Minibinder design against a Spongiibacter putative ATP-dependent zinc protease domain-containing protein

Target sequence: MHQPRIKLGLLLLVTLIQPVFANTNKIFGLTEKVYIEAFDTHFEAKIDTGAESVSINAINVRIEKAQSKDEDDLVHFDLIRPDNSLKSLTLPLKKHIRIKRRATDYKDHEKDYARRPVLELDLCIGGQHRTVEANLADRRQFSKPVLIGSEPLVDFNALVDPSEEFLQDINLCNSSGEAIPEEKDPEE

Starting binder: QRRRRRYRIRISVGTDEENGRDVSRLRVIVVSEDDDDDDKIIYSLPLDDQGQVSEEDLQWLLRELEEL

The two are predicted to dock like this:
């Protein structure tokens, strides 16, 4: 006399009640440290859900046209390091963006706009690496040299806590080639 | 020869830092889907204390969009 045991029914129930893994979003403060691999430099970044893209402080921007159609144009620029020293860099141009505002003299500035070169860069925040598009602009009058808007925040699967700063561990972003955080995500 | 131009338009509202002050702005982001014209245009307009765009700025935006 061996009826199915309750243990068999409990085992099936346990397998049917698999733990629901909540999607673990990262929580960013209003400011975070970002490592930019191409610059081998950490910067303070303003986390701004009201902005669209990444913007990085640079000056002396110059475009070198490619010699052949199979090559990218090159962007020459001076990066302003956290110690205010300059580092001259050359990277491939991805594209331009145009930012247009109505000028105070509406007829004098009917077509006035700023063109910014866009680079493709690897950013690391809290051990997460994402390839993003980042425009170059003179941000010397702004409080932070890097602005991170909503598009990259979606890529980082990030939520923002406006009461906090520097929630993400800077030591998880380094150039040593340590083990990469698990990006082989989840069900999808 | 007639060319089909496709655009994606996104609209966002946010705060921008201007001259040490936060300014609320409406951003209209226009992206061409043509792969040989990969430009992005961002129209940025100030918002008043009630979150509204002035009539003058709206008319300016409409003219800009007509020029696309």
């Amino acid at each position: 006399m061996h009826q199915p045991r309750i243990k068999l029914g409990l085992l099936l129930l346990v397998t049917l009640i698999q733990p629901v893994f909540a999607n673990t979003n990262k929580i960013f403060g209003l400011t975070e440290k970002v490592y930019i691999e191409a610059f081998d430099t950490h910067f303070e970044a303003k986390i701004d859900t009201g902005a669209e893209s990444v913007s990085i402080n640079a000056i002396n921007v110059r475009i070198e046209k490619a010699q052949s159609k199979d090559e990218d144009d090159l962007v020459h620029f001076d990066l302003i390091r956290p110690d205010n020293s300059l580092k001259s860099l050359t990277l491939p141009l991805k594209k331009h963006i145009r930012i247009k505002r109505r000028a105070t003299d509406y007829k004098d500035h009917e077509k006035d706009y700023a063109r910014r070169p866009v680079l493709e860069l690897d950013l690391c925040i809290g051990g997460q690496h994402r390839t993003v598009e980042a425009n170059l602009a003179d941000r010397r009058q702004f409080s932070k040299p890097v602005l991170i808007g909503s598009e990259p925040l979606v890529d980082f699967n990030a939520l923002v806590d406006p009461s906090e700063e520097f929630l993400q561990d800077i030591n998880l972003c380094n150039s040593s080639g340590e083990a990469i955080p698990e990006e082989k995500d989840p069900e999808e | 020869q007639r060319r089909r131009r496709r655009y994606r338009i996104r609209i966002s509202v946010g705060t921008d830092e201007e001259n040490g002050r936060d300014v609320s702005r409406l951003r209209v982001i226009v992206v061409s889907e043509d792969d040989d014209d990969d430009d992005k245009i961002i129209y940025s307009l100030p918002l008043d204390d009630q979150g509204q765009v002035s009539e003058e700025d709206l008319q300016w935006l409409l003219r800009e969009l007509e020029e696309l």

The structures and effects described here are unverified predictions from a structural model, not measurements.

1. N19T+K40F probably left the binder holding the target less tightly than the starting design, the first reference. Binder N19, in a loop, had only grazed target Q141. K40, on the binder's third strand, had lain against target I97, paired its backbone with R98 and formed a salt bridge with E151. Phenylalanine cannot keep that bridge, but the variant could not be placed reliably, and neither mutation was isolated.

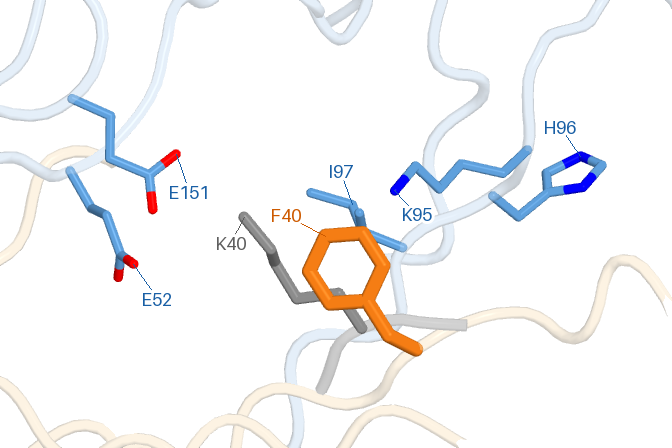
K40F near target K95, I97 and E151, with the old side chain gray, the new one orange and target residues blue. Throughout, dashed lines are the polar contacts of just the one model drawn; a bond that most other predictions lack is treated as absent in the text.

2. With D57G+W60Y engineered into the binder, the target was predicted to find it a far looser partner. In the binder's helix, D57 had formed a salt bridge with target R102, and W60 had rested on target K100, R101 and R102. No dependable pose emerged. Losing the charge, shrinking the ring or destabilizing the helix with glycine could each have contributed.

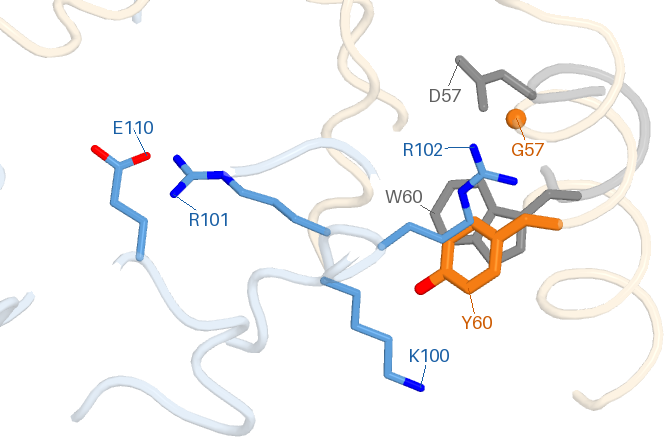
W60Y and D57G beside target K100, R101 and R102.

3. The K40F variant showed poorer predicted binding, again with an uncertain pose. This mutation alone was therefore harmful in the starting design, possibly because nothing made up for the lost salt bridge to target E151.

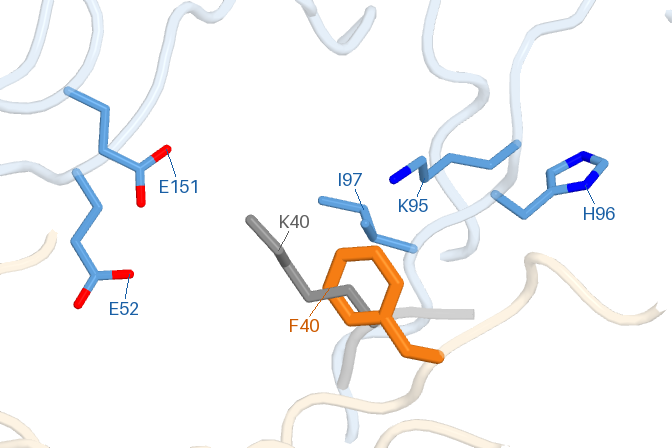
K40F with target K95, H96, I97 and E151.

4. R27N probably left binding about as tight as before. On the binder's second strand, R27 had hydrogen-bonded to the backbone of target G50, whereas the shorter asparagine made no lasting contact. New salt bridges from binder R10 to target E151 and from binder D22 to target K46 may have compensated. The reference was kept.

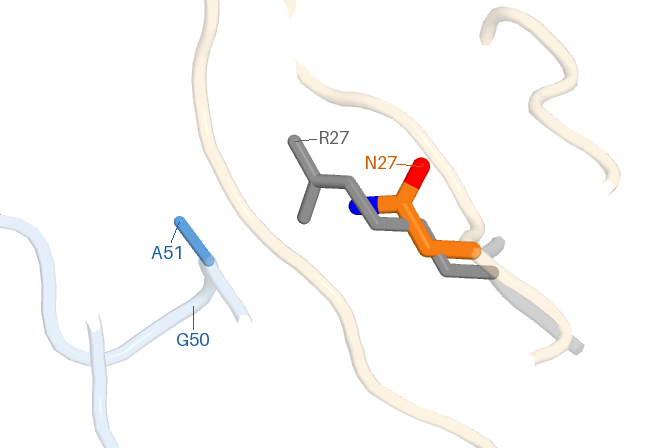
R27N near target G50 and A51.

5. Given R25L+W60Y, the binder was expected to be a much looser partner. Its second-strand R25 had lain against target R101 despite their shared positive charge, and leucine would remove that repulsion. However, the variant had no trustworthy pose. A second large loss involving W60Y cast suspicion on the smaller ring without proving it responsible.

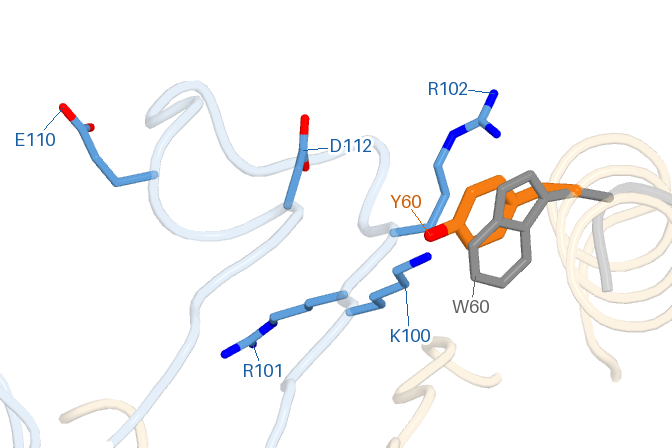
W60Y beside target K100, R101 and R102.

6. The T15S+K40E+Y43F+S44N variant showed far poorer predicted binding and no settled pose. Binder T15 had only brushed target D48, while Y43 had leaned on target K100 and S44 had paired with its backbone. K40E put a negative charge where lysine had bridged to target E151, a plausible source of repulsion, though any of the four mutations could have mattered.

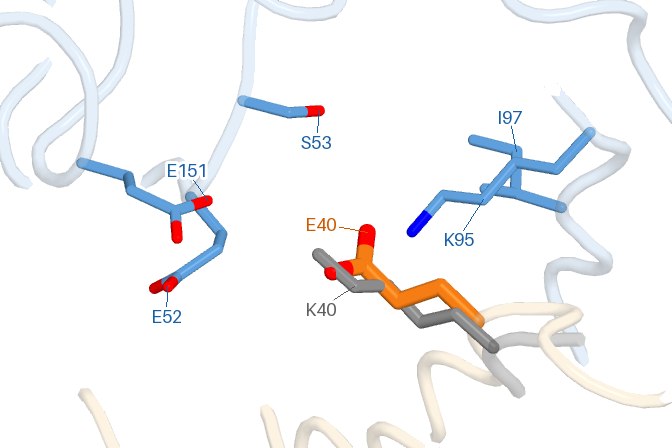
K40E near target K95, I97 and E151.

7. S12T probably left the binder gripping the target about as well as the reference. The first-strand serine had scarcely reached target G50, whereas threonine sat against it and hydrogen-bonded to its backbone. Binder R27 lost its own bond to that backbone, so one contact seemed to replace another. The mutation was not kept.

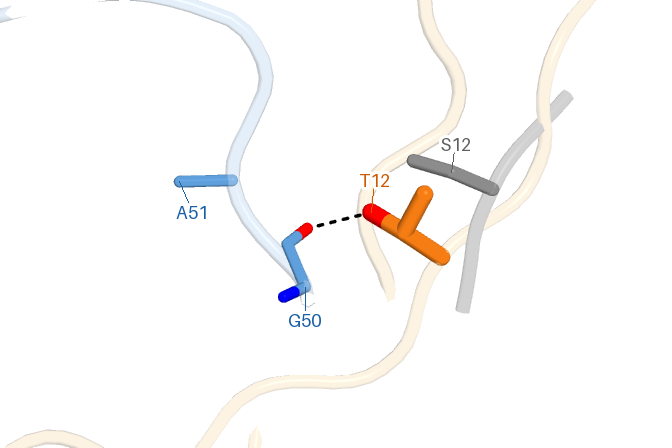
S12T next to target G50 and A51.

8. With I41R+Y43E+D57G+E64M built in, the target was predicted to find the binder a far looser partner. Binder I41 had rested on target R98 and K100, and Y43 on K100, while D57 and E64 had formed salt bridges with target R102 and K100. The pose was unresolved, but removing both helix acids and introducing an arginine plausibly suited this basic stretch badly.

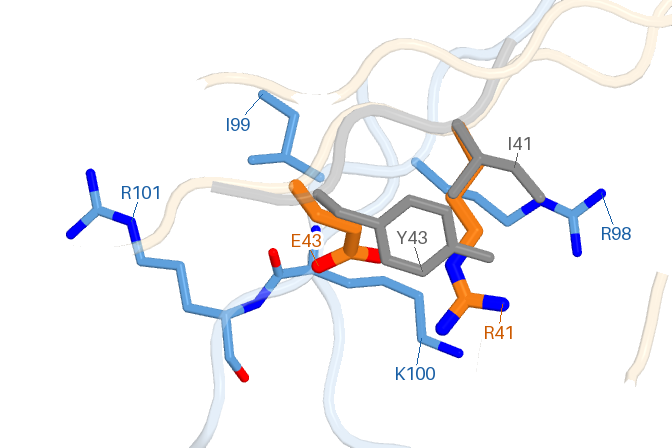
I41R and Y43E near target R98 and K100, with the variant laid onto the earlier design's pose.

9. The N19T variant showed better predicted binding and became the reference. The binder's loop residue traded a faint contact with target Q141 for equally faint ones with R101 and F142. Binder E18 settled against target I99, R10 bridged to target E151, and D16 no longer sat near the similarly charged target D48. The last two shifts had also accompanied R27N without benefit, so the contacts did not fully explain the gain.

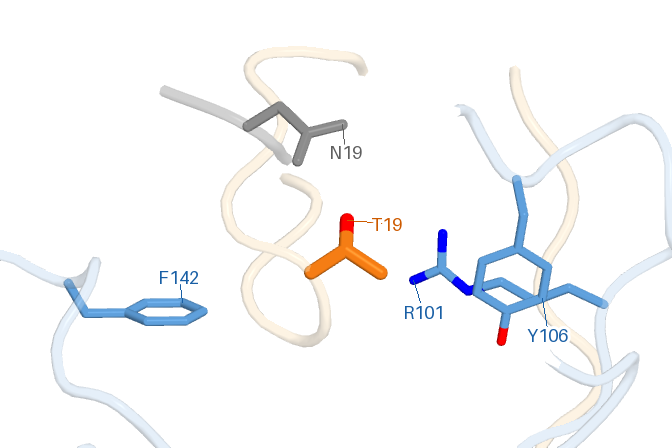
N19T near target R101 and F142, with the old binder laid onto the new pose.

10. E17W+K40R probably loosened the binder's hold. Tryptophan at loop position 17 lay against target L147, as glutamate had. Arginine at 40 kept the salt bridge to target E151 but lost the contact with I97 and the backbone bonds to H96 and R98. Binder R10 also lost its bridge to target E52. Preserving the charge at 40 was apparently not enough in this combination.

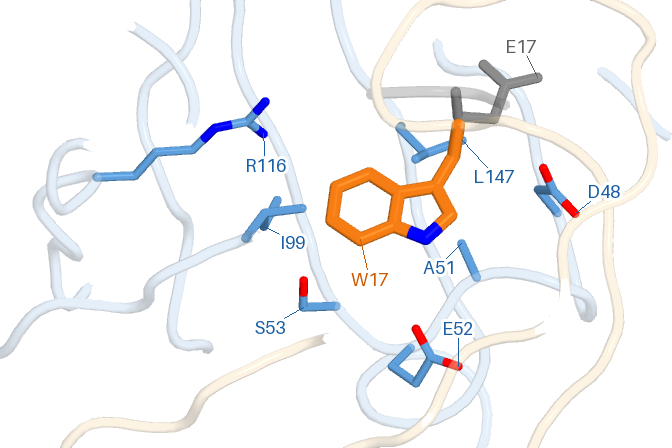
E17W with target L147, I99 and R116.

11. Once S24A+D39E+K40F+S44L was introduced, the target was expected to find the binder a tighter partner, and this became the reference. The pose shifted. Binder F40 gave up the bridge to target E151 but lay against K95 and I97, still pairing with the R98 backbone. Binder L44 kept the backbone bond to target K100 and added side-chain contact with I99 and R101. Position 24 stayed out of steady contact, and E39 lost the aspartate's links to target H96 and R115. Binder E17 and E18 gained bridges to target R139 and R116. Added nonpolar contact may have helped, although no single mutation could be credited. K40F, harmful alone earlier, evidently depended on its context.

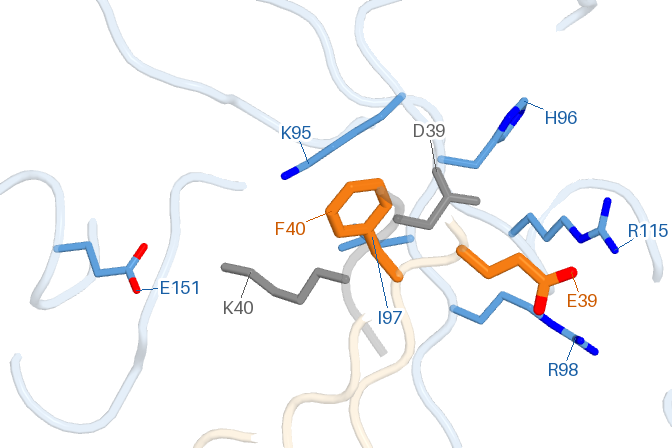
K40F and D39E along target K95, H96, I97 and R98.

12. The R25L variant showed poorer predicted binding. In the shifted pose, binder R25 had hydrogen-bonded to the backbone of target G50 and lain against A51 and E52. Leucine only skimmed G50, and a regained bridge from binder R10 to target E52 did not offset this. The site seemed to need arginine's reach and hydrogen-bond donors.

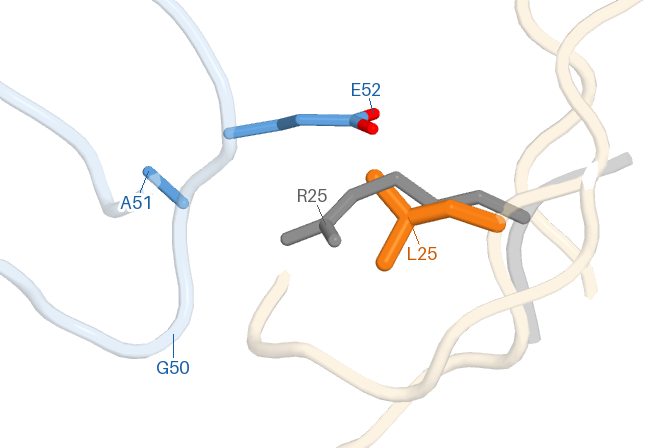
R25L beside target G50, A51 and E52.

13. S12P+L44T probably left the binder holding the target far less tightly. Proline at binder position 12 touched target E52 but lost serine's hydrogen bond to it, and proline generally fits strands poorly. Threonine at 44 retained the backbone bond to target K100 but lost leucine's contacts with I99 and R101. Either change could have driven the loss.

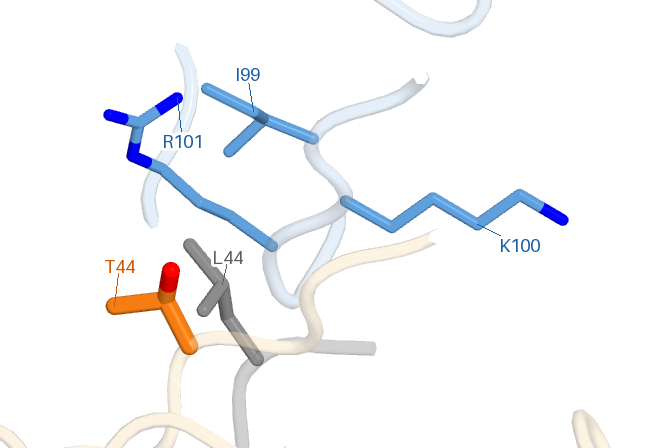
L44T beside target I99, K100 and R101.

14. Carrying G14L+T15S+I41H+E64W, the binder was predicted to be a looser partner. Its L14 made only glancing contacts with target G50 and E52, and S15 lost threonine's backbone bond to G50. Binder H41 hardly reached target R98 and K100, where isoleucine had fitted closely. W64 rested on target K100 in place of a salt bridge. Several small losses may have added up.

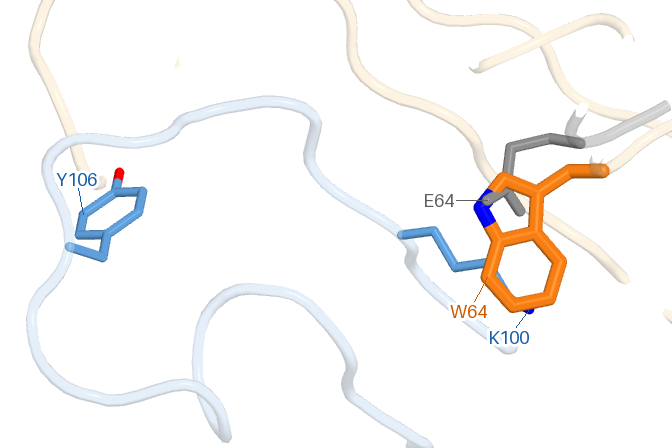
E64W near target K100 and Y106.

15. The T15S+E18D+F40Q+W60Y variant showed far poorer predicted binding. Binder D18 preserved glutamate's contacts, including bridges to target R101 and R116, but S15 again lost the backbone bond to target G50. Binder Q40 kept target I97 and R98 but lost K95, and Y60 touched only R102 of the three target residues that tryptophan had covered. Reduced aromatic coverage was one plausible cause.

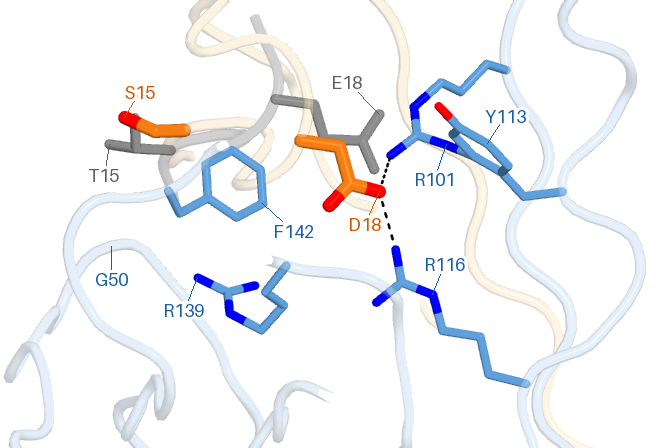
E18D and T15S with target G50, R101, R116 and F142.

16. D16W+R27H probably tightened binding, and the pair was carried forward as the reference. On the binder's first strand, W16 replaced a salt bridge to target R101 with close contact against R101 and Y113. A broad ring suits such a site, since it can stack on both arginine and tyrosine. Binder H27 exchanged arginine's bridges to target E52 and E151 for a hydrogen bond to E52, while binder R10 regained its E52 bridge. The two mutations were not tested separately.

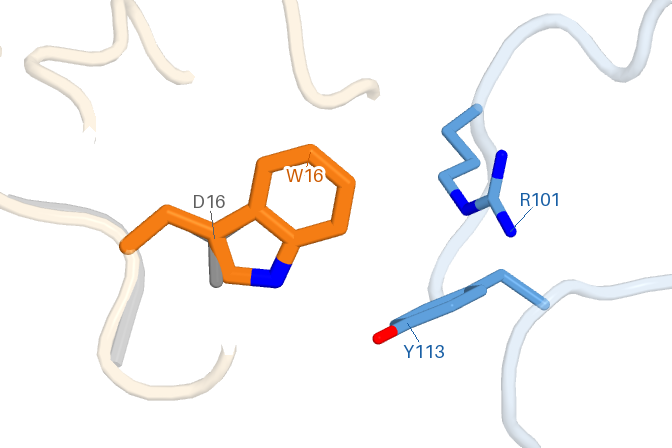
D16W with target R101 and Y113.

17. With S12D added, the target was expected to find the binder an essentially unchanged partner. Aspartate replaced serine's hydrogen bond to target E52 with a nearby negative charge, and binder R25 lost its bridge to E52. These contacts did not explain why the change was tolerated. The reference kept S12.

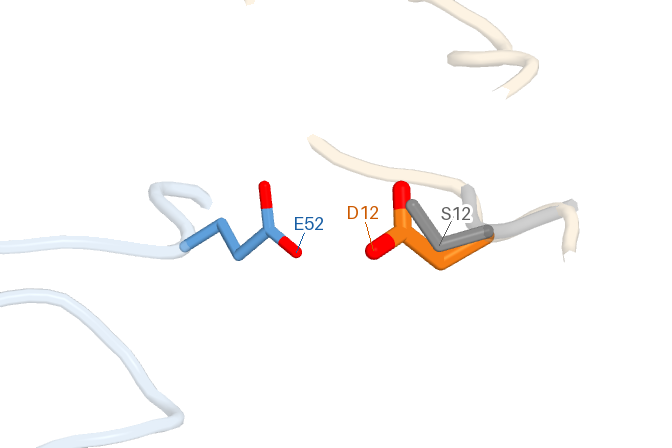
S12D next to target E52.

18. The F40E variant showed poorer predicted binding. Binder E40 kept the backbone bond to target R98 and formed a salt bridge with K95, but lost the ring's close fit against K95 and I97. In this pose, nonpolar contact appeared to be worth more than the charge pair.

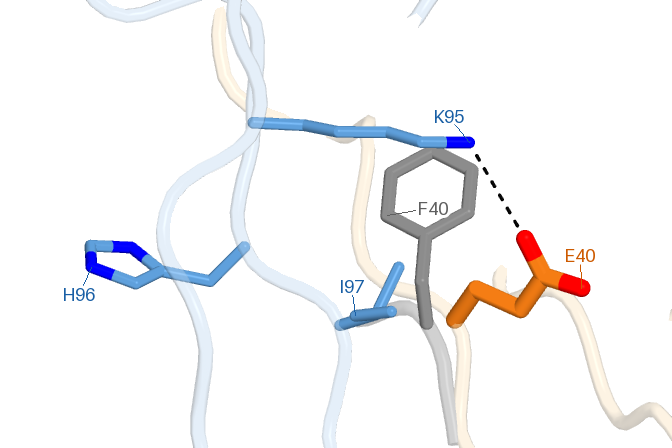
F40E beside target K95, H96 and I97.

The best design was variant 16, which carried D16W+N19T+S24A+R27H+D39E+K40F+S44L. It had a confidently modelled interface and was predicted to bind far better than the start.

Final binder: QRRRRRYRIRISVGTWEETGRDVARLHVIVVSEDDDDDEFIIYLLPLDDQGQVSEEDLQWLLRELEEL

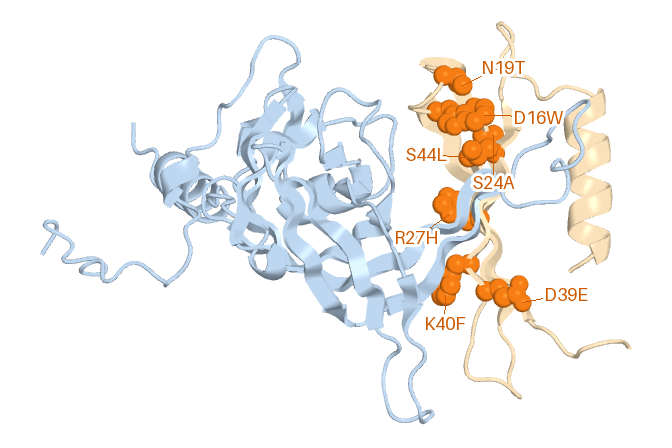
The final complex, with the target pale blue, the binder pale orange and side chains that differ from the start as orange spheres.

Overall, the predictions favored a binder whose third strand paired with the backbone of target R98 and K100 through positions 40, 42 and 44. In the final pose, this strand was best served by nonpolar side chains: F40 over target K95 and I97, I41 against K100, and L44 against I99 and Y113. Binder W16 and W60 supplied broad rings around target R101, while the helix acids D57 and E64 met target R102 and K100. Near target G50 and E52, the favored design offered hydrogen-bonding or basic residues, notably R25, with R10, T15 and H27 alongside. Its loop kept T19, and E17 reached target K46 and R139.

The clearest mutations to avoid in the later designs were R25L and F40E, each unfavorable alone. Variants that shrank W60, removed the helix acids, put proline at 12 or replaced T15, I41 or L44 also fared poorly, though always with other mutations present.